# Mutating a helical minibinder against Babesia prefoldin subunit 3

Target, Babesia prefoldin subunit 3 (possibly a single domain of it): MLSKINLTIAMKLLEDVEKLIGDRDPVATTNVAKELLSKYRFIENSMNAKLTALLDKLPELKDAMHTLERLKNKVDSNDTSEIRTIFKVSDTLYSEAAIPCEGSVFLWLGANTMVEYPVGEAIDFLKEQYKTAQDSIESIKKELEWLRSQLTATEITVSRLHNYSVMKRAQEQDRKS

Starting minibinder, 63 residues: SERERLKAELLYQEAVEDYIDAFVEYEKAEQSGSPGAEEAERNMRRARREMRAARRALRELSQ

The predicted pose of the binder on its target:
Amino acid sequence: MLSKINLTIAMKLLEDVEKLIGDRDPVATTNVAKELLSKYRFIENSMNAKLTALLDKLPELKDAMHTLERLKNKVDSNDTSEIRTIFKVSDTLYSEAAIPCEGSVFLWLGANTMVEYPVGEAIDFLKEQYKTAQDSIESIKKELEWLRSQLTATEITVSRLHNYSVMKRAQEQDRKS
Amino acid sequence: SERERLKAELLYQEAVEDYIDAFVEYEKAEQSGSPGAEEAERNMRRARREMRAARRALRELSQ
């Protein structure tokens, strides 16, 4: 039953590589194990890339939320003074900028869409984005832990298949001598 | 029983293979921008749920 799962099951249930191979071609069996290992590594790389992107996003969201909280406090207290900051014009050129203390901001939503939000609503939107990113990071970390366990088991199986092939070659040499 | 644990291990490993294959198909569809990416994502999420359910069933038998 289920010819495609036989190698994975054998890795967990059988300690003897001879039983894993059985009547199968040893080269074909090794290739199936290597293919599975390649699939696990592909998924690991994809997950690591997503994790890195999300981890880079968190401080940007936090900085935006801090700035909006400052702006909201000024609006709530009728403080009309500007927020002065250093603005990056390019990698080597910076300029001072003054940000008007108004009750709304513009958020870039992607897909060439920029929307005006009241400051309080913008804060709520960024908090939601921050929570979504945190939840995704935690989910990916748990999946990576599971995936690393599968990777280790598969790497061990590939090594055992190699050692079996070396041992069988040595046994054949002894028989011929 | 040991027989029940071995049967649960077989079902779990089958579900793992299904999940891994569905994940690879989803990532390929996502990277190519294929129109089937949404269906591939649903298939991958379904396979993941089934794999997690099988893992849970195995843990309950392993004490």

The starting binder lays its first helix across three parts of the target: an N-terminal stretch that includes K4, I5, T8 and I9; a helical face running from K39 to K50, with Y40, F42, I43 and M47 as its hydrophobic residues; and E143 and W146 on another helix. The binder's second helix adds M51 against target W146 and R52 in a salt bridge with target E143.

All structures and binding outcomes here come from computed predictions of the interface, not from measurements. Each variant is built on the best design so far, called the baseline, and compared with it. Mutated positions always belong to the binder.

## F to K at position 23

The first variant changes F to K at position 23, in the first helix, where the phenylalanine rests on target I43 and M47. The modelled interface improves greatly, and the variant becomes the baseline.

K23 touches the same residues, as the hydrocarbon stem of a lysine can. Binder K28 gains contact with target F42, while a few interactions disappear, including the R52 salt bridge. An amine near target E143 may suit the site better than a ring, but no salt bridge forms there in this model, and the contacts do not explain so large a gain.

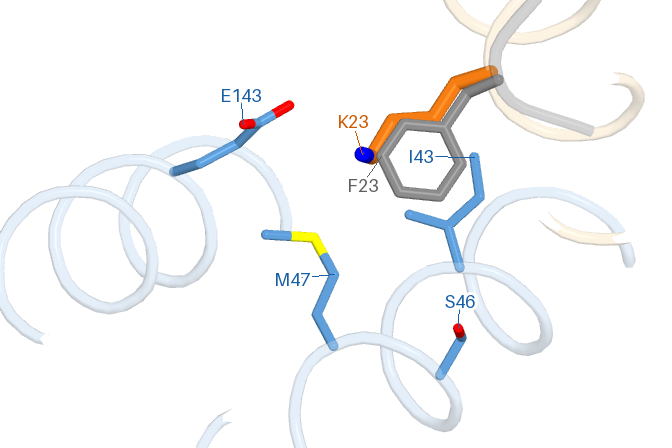
F to K at position 23 near target I43, S46, M47 and E143, with the old side chain gray, the new one orange and target residues blue. These views use one predicted model apiece and draw its polar contacts as dashes; a bond that most other predictions lack is treated as absent in the text.

## V to E at position 24 and E to Y at position 27

This variant pairs V to E at position 24 with E to Y at position 27. V24 sits against target K39, F42 and I43. E27 touches target F42, hydrogen bonds to S46 and forms a salt bridge with K50. Together the mutations are predicted to impair binding severely, and the baseline stays.

The binder can no longer be placed reliably on the target. Burying a carboxylate against F42 and I43 is a plausible cause, though the bulky tyrosine may also contribute.

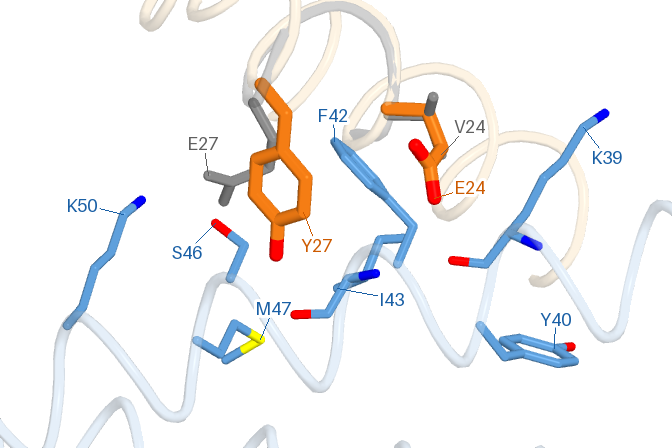
V to E at position 24 and E to Y at position 27, laid onto the baseline pose near target K39, F42, I43, S46 and K50.

## I to Y at position 20 and R to K at position 55

Here I to Y at position 20 comes with R to K at position 55. I20 nestles among target K39, Y40, I43 and W146, while R55, in the second helix, only grazes W146. The pair is expected to reduce affinity sharply and is dropped.

No trustworthy bound arrangement emerges. Tyrosine is probably too large for the space around position 20, although the conservative change at 55 is not tested separately.

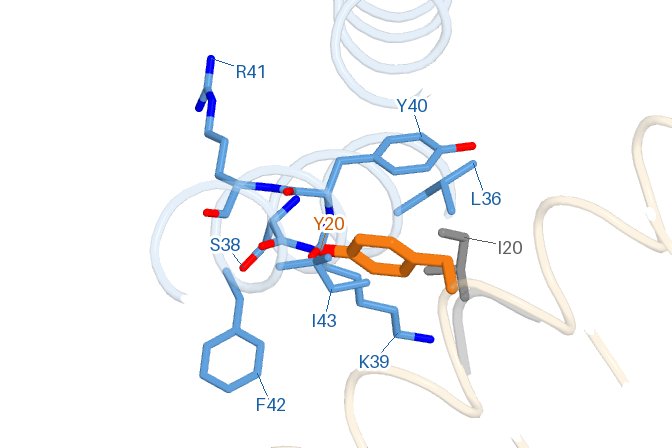
I to Y at position 20, laid onto the baseline pose near target L36, K39, Y40 and I43.

## Q to E at position 13 and E to L at position 27

The mutations are Q to E at position 13 and E to L at position 27. In the baseline, Q13 has no lasting contact with the target, and E27 meets target F42, S46 and K50. This combination is predicted to improve binding, and both mutations are carried forward.

L27 gives up the hydrogen bond and salt bridge but lies against target F42, I43 and S46. E13 brushes target I9 and K12, and binder K23 now forms a salt bridge with target E143. Leucine seems a good match for this largely hydrophobic patch, but the credit cannot be divided between the mutations.

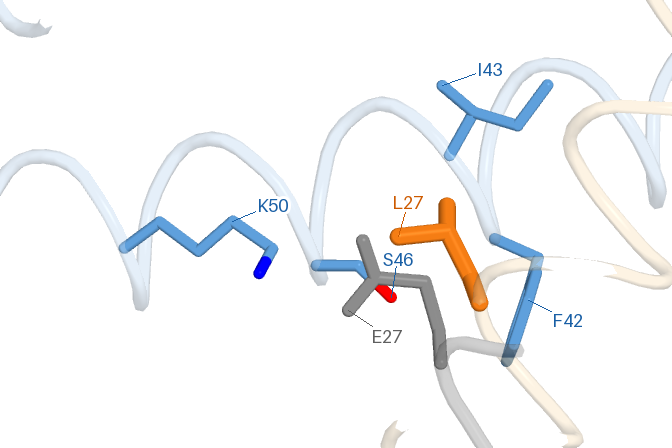
E to L at position 27, with target F42, I43, S46 and K50.

## I to R at position 20 and K to G at position 28

I to R at position 20 is combined with K to G at position 28. I20 contacts target K39, Y40, I43 and W146, and K28 leans on target F42. The modelled interface deteriorates badly, so neither mutation is kept.

The prediction fails to settle on a pose. Either change could be responsible: arginine brings a long, charged side chain into a mostly nonpolar spot beside target K39, while glycine removes a contacting side chain and tends to weaken helices.

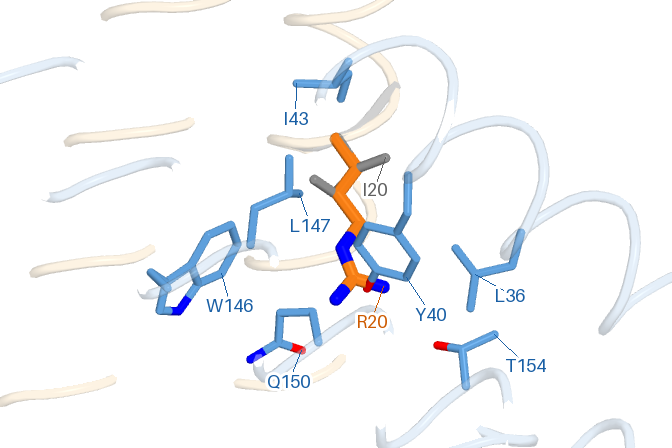
I to R at position 20, laid onto the baseline pose near target L36, Y40, I43, W146 and Q150.

## I to M at position 20

A single mutation, I to M at position 20, replaces the isoleucine lying among target K39, Y40, I43 and W146. It is predicted to be very harmful, and the baseline is unchanged.

M20 still reaches Y40, I43 and W146, but it loses K39 and the binder shifts on the target. Hydrophobicity alone appears insufficient here. The site may need a compact, beta-branched shape, which the longer, flexible methionine lacks.

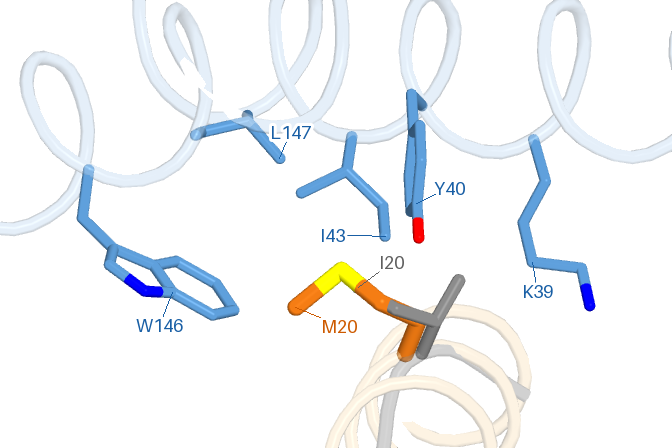
I to M at position 20, with target K39, Y40, I43, W146 and L147.

## E to F at position 14 and M to Y at position 51

This variant makes E to F at position 14 and M to Y at position 51, one in each helix. E14 touches target I5, and M51 touches target W146. A large loss of affinity is expected, and the variant is set aside.

F14 finds no stable partner. Y51 keeps the contact with W146 and adds a hydrogen bond to it, yet the pose moves and binder Y19 loses its own contact with that tryptophan. The new tyrosine may crowd Y19, although an effect of F14 cannot be excluded.

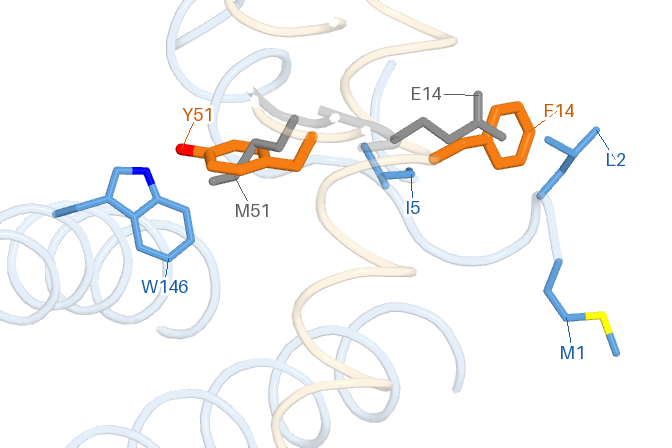
E to F at position 14 and M to Y at position 51, with target M1, L2, I5 and W146.

## L to E at position 10 and I to V at position 20

Next come L to E at position 10 and I to V at position 20. In this baseline L10 lies against target I5, and I20 against target K39, Y40, I43 and W146. The pair is expected to enhance affinity, and it gives the new baseline.

V20 contacts only K39 and Y40, and E10 just skims target N6. Binder E13 gains contact with N6 and a hydrogen bond to the backbone of target I9. Valine keeps the beta branch that tyrosine, arginine and methionine lack, which may be why it fits. The gain itself could come from either mutation, perhaps through the closer engagement of E13.

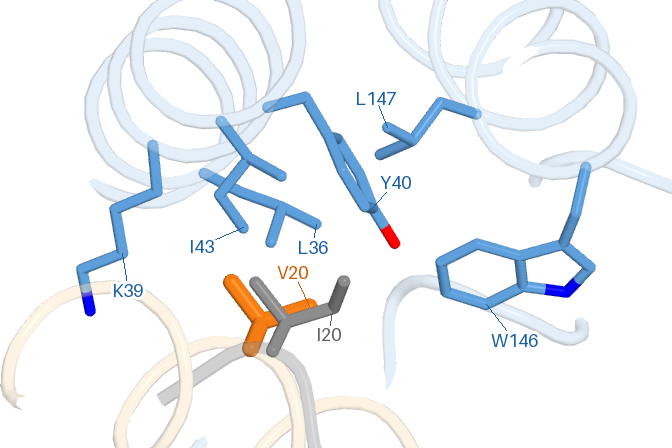
I to V at position 20, with target L36, K39, Y40, I43 and W146.

## E to L at position 17

E to L at position 17 replaces a first-helix glutamate that touches target K4. The change is predicted to be harmless but offers no advantage, so E17 stays.

L17 keeps K4 and also reaches target L36. The added hydrophobic contact may merely offset the loss of a negative charge near the lysine.

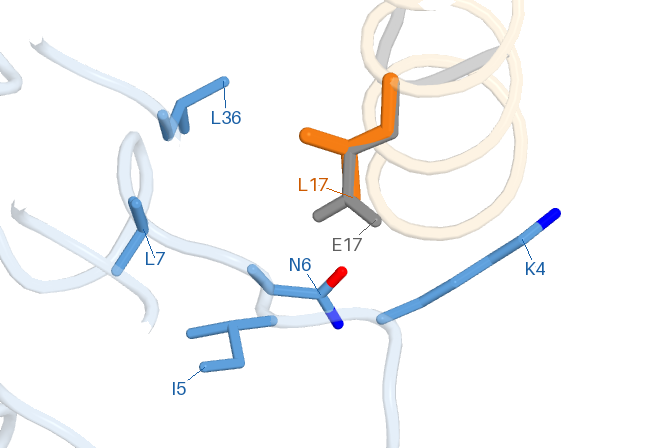
E to L at position 17, with target K4, I5, N6, L7 and L36.

## G to K at position 36

G to K at position 36 alters a residue near the start of the second helix that makes no regular contact with the target. The modelled interface is essentially unchanged, and the baseline holds.

The lysine finds no partner either, presumably because it is too far from the site.

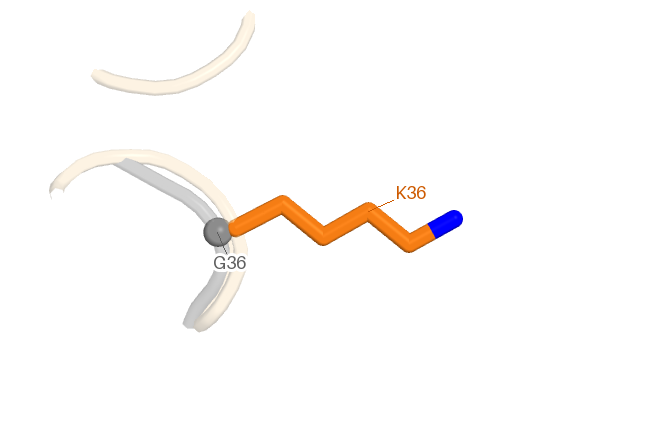
G to K at position 36, with no target residue close enough to draw.

## E to A at position 13 and Y to K at position 19

E to A at position 13 accompanies Y to K at position 19. E13 lies along target N6, T8 and I9, hydrogen bonding to N6 and the I9 backbone. Y19 hydrogen bonds to target E143 and rests on W146. The variant is predicted to impair binding and is not adopted.

A13 retains only T8. K19 forms a salt bridge with E143 but leaves W146, and binder D18 loses its salt bridge with target K4. The new charge pair probably cannot repay the lost hydrogen bonds and aromatic contact, though each mutation's share is unknown.

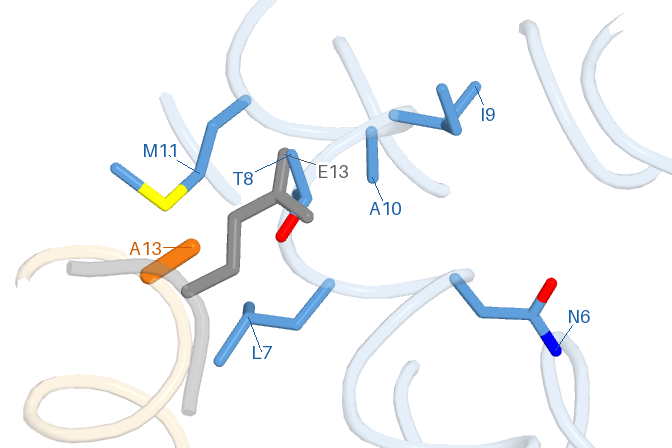
E to A at position 13, with target N6, L7, T8 and I9.

## E to R at position 60

E to R at position 60 reverses a charge near the end of the second helix, where the glutamate has no consistent target partner. Predicted binding stays about level, and the mutation is not kept.

R60 also stays clear of the target. Binder E13 loses its hydrogen bond to the target I9 backbone, which suggests that this bond alone is not decisive.

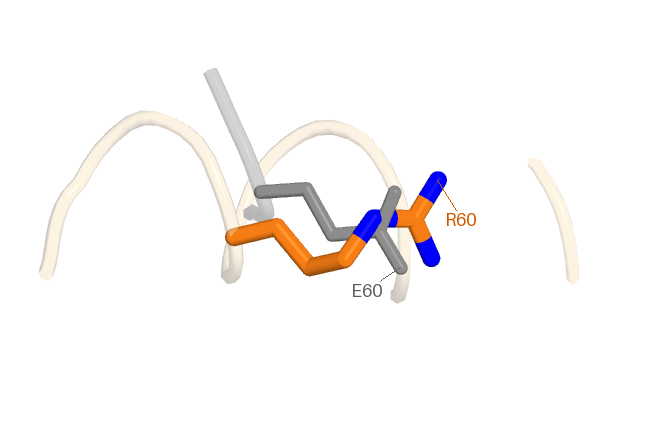
E to R at position 60, with no target residue near enough to show.

## E to Q at position 13

E to Q at position 13 restores the starting residue in place of the glutamate that engages target N6, T8 and I9. Affinity is expected to be much the same, so the baseline keeps E13.

Q13 touches target L7 instead, while binder E17 picks up target L36 and binder V20 picks up target I43. These contacts may compensate, and the negative charge at position 13 looks dispensable in this background.

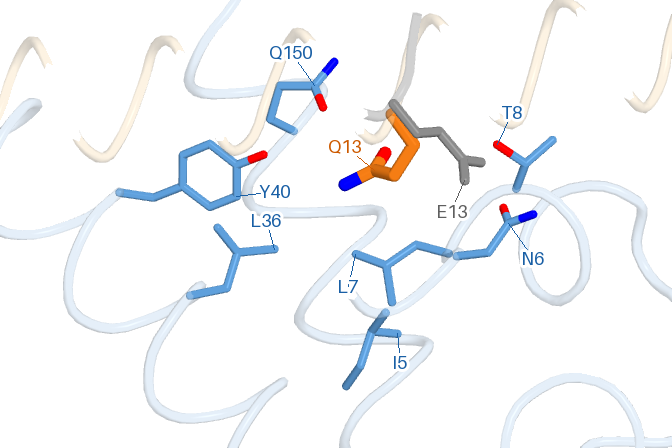
E to Q at position 13, with target I5, N6, L7, T8 and L36.

## E to I at position 17 and L to K at position 27

This variant joins E to I at position 17 with L to K at position 27. E17 touches target K4, and L27 now spans target F42, I43, S46 and M47. The modelled interface deteriorates markedly, and both mutations are discarded.

I17 still meets K4, but K27 keeps only F42 and S46. The binder moves, losing the salt bridge from its E30 to target K50 and the hydrogen bond from its Q31 to target S46. Since leucine is tolerated at 17, the likelier cause is a positive charge on the hydrophobic patch near K50, though neither mutation is isolated.

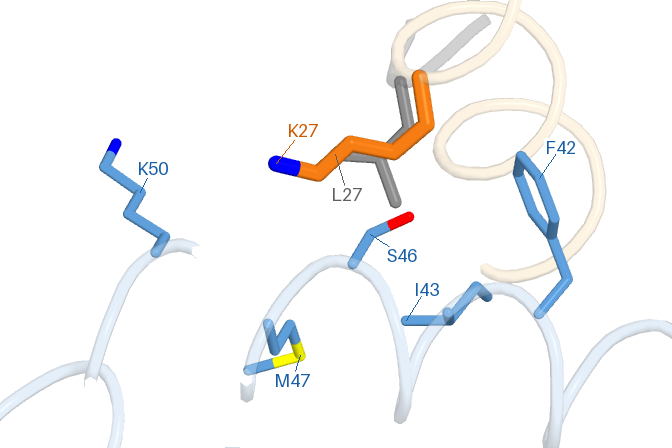
L to K at position 27, with target F42, I43, S46, M47 and K50.

## E to L at position 13

E to L at position 13 puts a nonpolar side chain where glutamate touches target T8 and hydrogen bonds to N6 and the I9 backbone. The mutation is predicted to be harmful, and E13 remains.

L13 contacts T8 and I9 but makes no hydrogen bonds. Given that glutamine is tolerated and the alanine-containing variant falls behind, this position seems to prefer a long polar side chain.

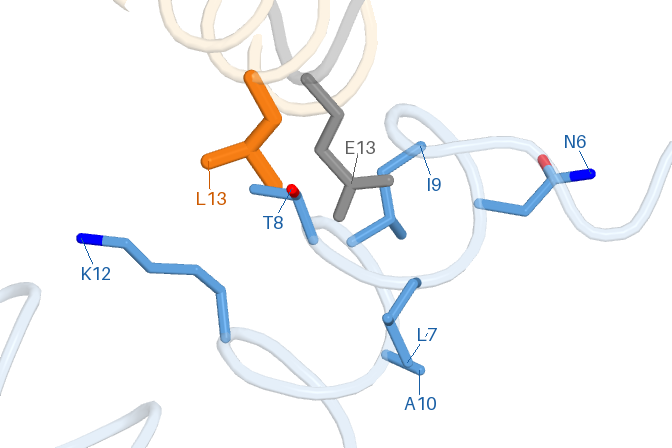
E to L at position 13, with target N6, T8, I9 and K12.

## E to S at position 10 and K to L at position 28

E to S at position 10 is made together with K to L at position 28. E10 has only a glancing contact with target N6, and K28 lies against target F42. The prediction is a steep reduction in affinity, and the baseline stands.

The model yields no dependable pose, so contacts cannot explain the result. Both variants that replace K28 fare very poorly, hinting that the lysine matters, but each carries another mutation.

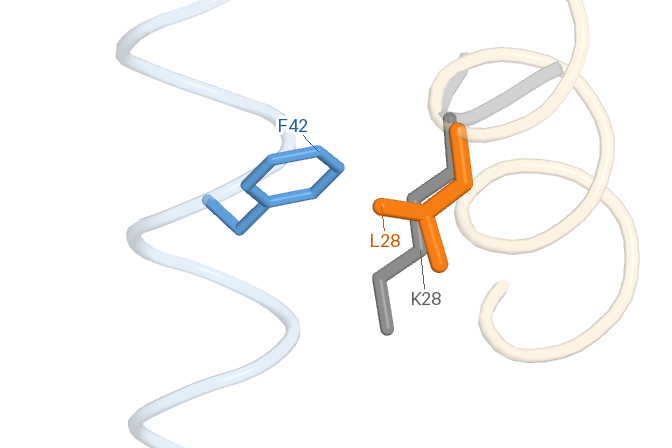
K to L at position 28, laid onto the baseline pose beside target F42.

## V to I at position 24

V to I at position 24 slightly enlarges the side chain that sits against target K39, F42 and I43. It is predicted to be neutral for binding, and V24 is retained.

I24 touches the same residues. Binder E9 gains target T8 and binder V20 gains target I43, while E13 loses its bond to the target backbone. There appears to be room for an extra carbon, but little to gain from it.

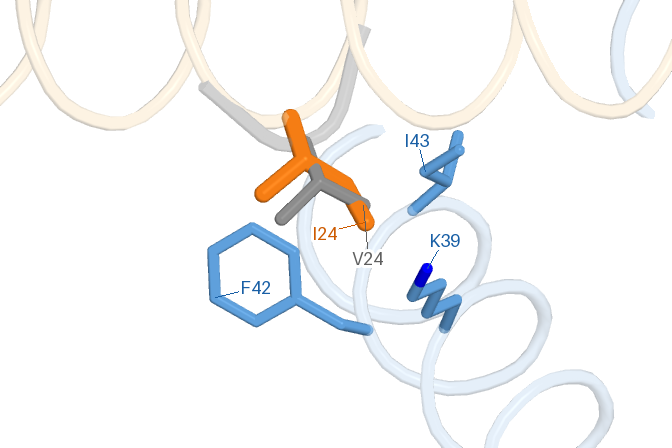
V to I at position 24, with target K39, F42 and I43.

## The resulting design and what the target favors

The best design carries L to E at position 10, Q to E at position 13, I to V at position 20, F to K at position 23 and E to L at position 27. Its interface is modelled with confidence, and it is predicted to bind far better than the starting design.

Final sequence: SERERLKAEELYEEAVEDYVDAKVEYLKAEQSGSPGAEEAERNMRRARREMRAARRALRELSQ

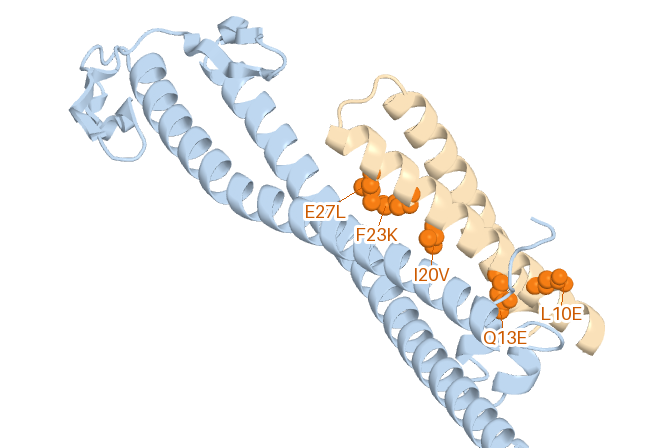
The whole final complex, with the target pale blue, the binder pale orange and side chains that differ from the start as orange spheres.

The predictions favor a helix that presents modestly sized aliphatic side chains to the target face from K39 to M47. Binder position 20 does best with valine or isoleucine, position 24 accepts either, and leucine suits position 27. Lysine is strongly preferred to phenylalanine at 23, where it can both cover target I43 and M47 and pair with E143. Binder V16, Y19 and M51 surround target W146, and binder K28 rests on target F42. These look worth keeping, although none is mutated alone.

Polar contacts border this core. Position 13 favors glutamate or glutamine against the target's N-terminal stretch. Binder D18, D21 and E30 pair with target K4, K39 and K50 respectively, while binder Y19 and Q31 hydrogen bond to target E143 and S46. Leucine at 17 and the mutations at the distant positions 36 and 60 make little predicted difference.

The predictions argue most directly against methionine at 20 and leucine at 13. Less certainly, because the evidence comes from paired mutations, they also disfavor bulky or charged residues at 20, glutamate at 24, lysine or tyrosine at 27, replacing K28, and disturbing the binder's contacts around target W146.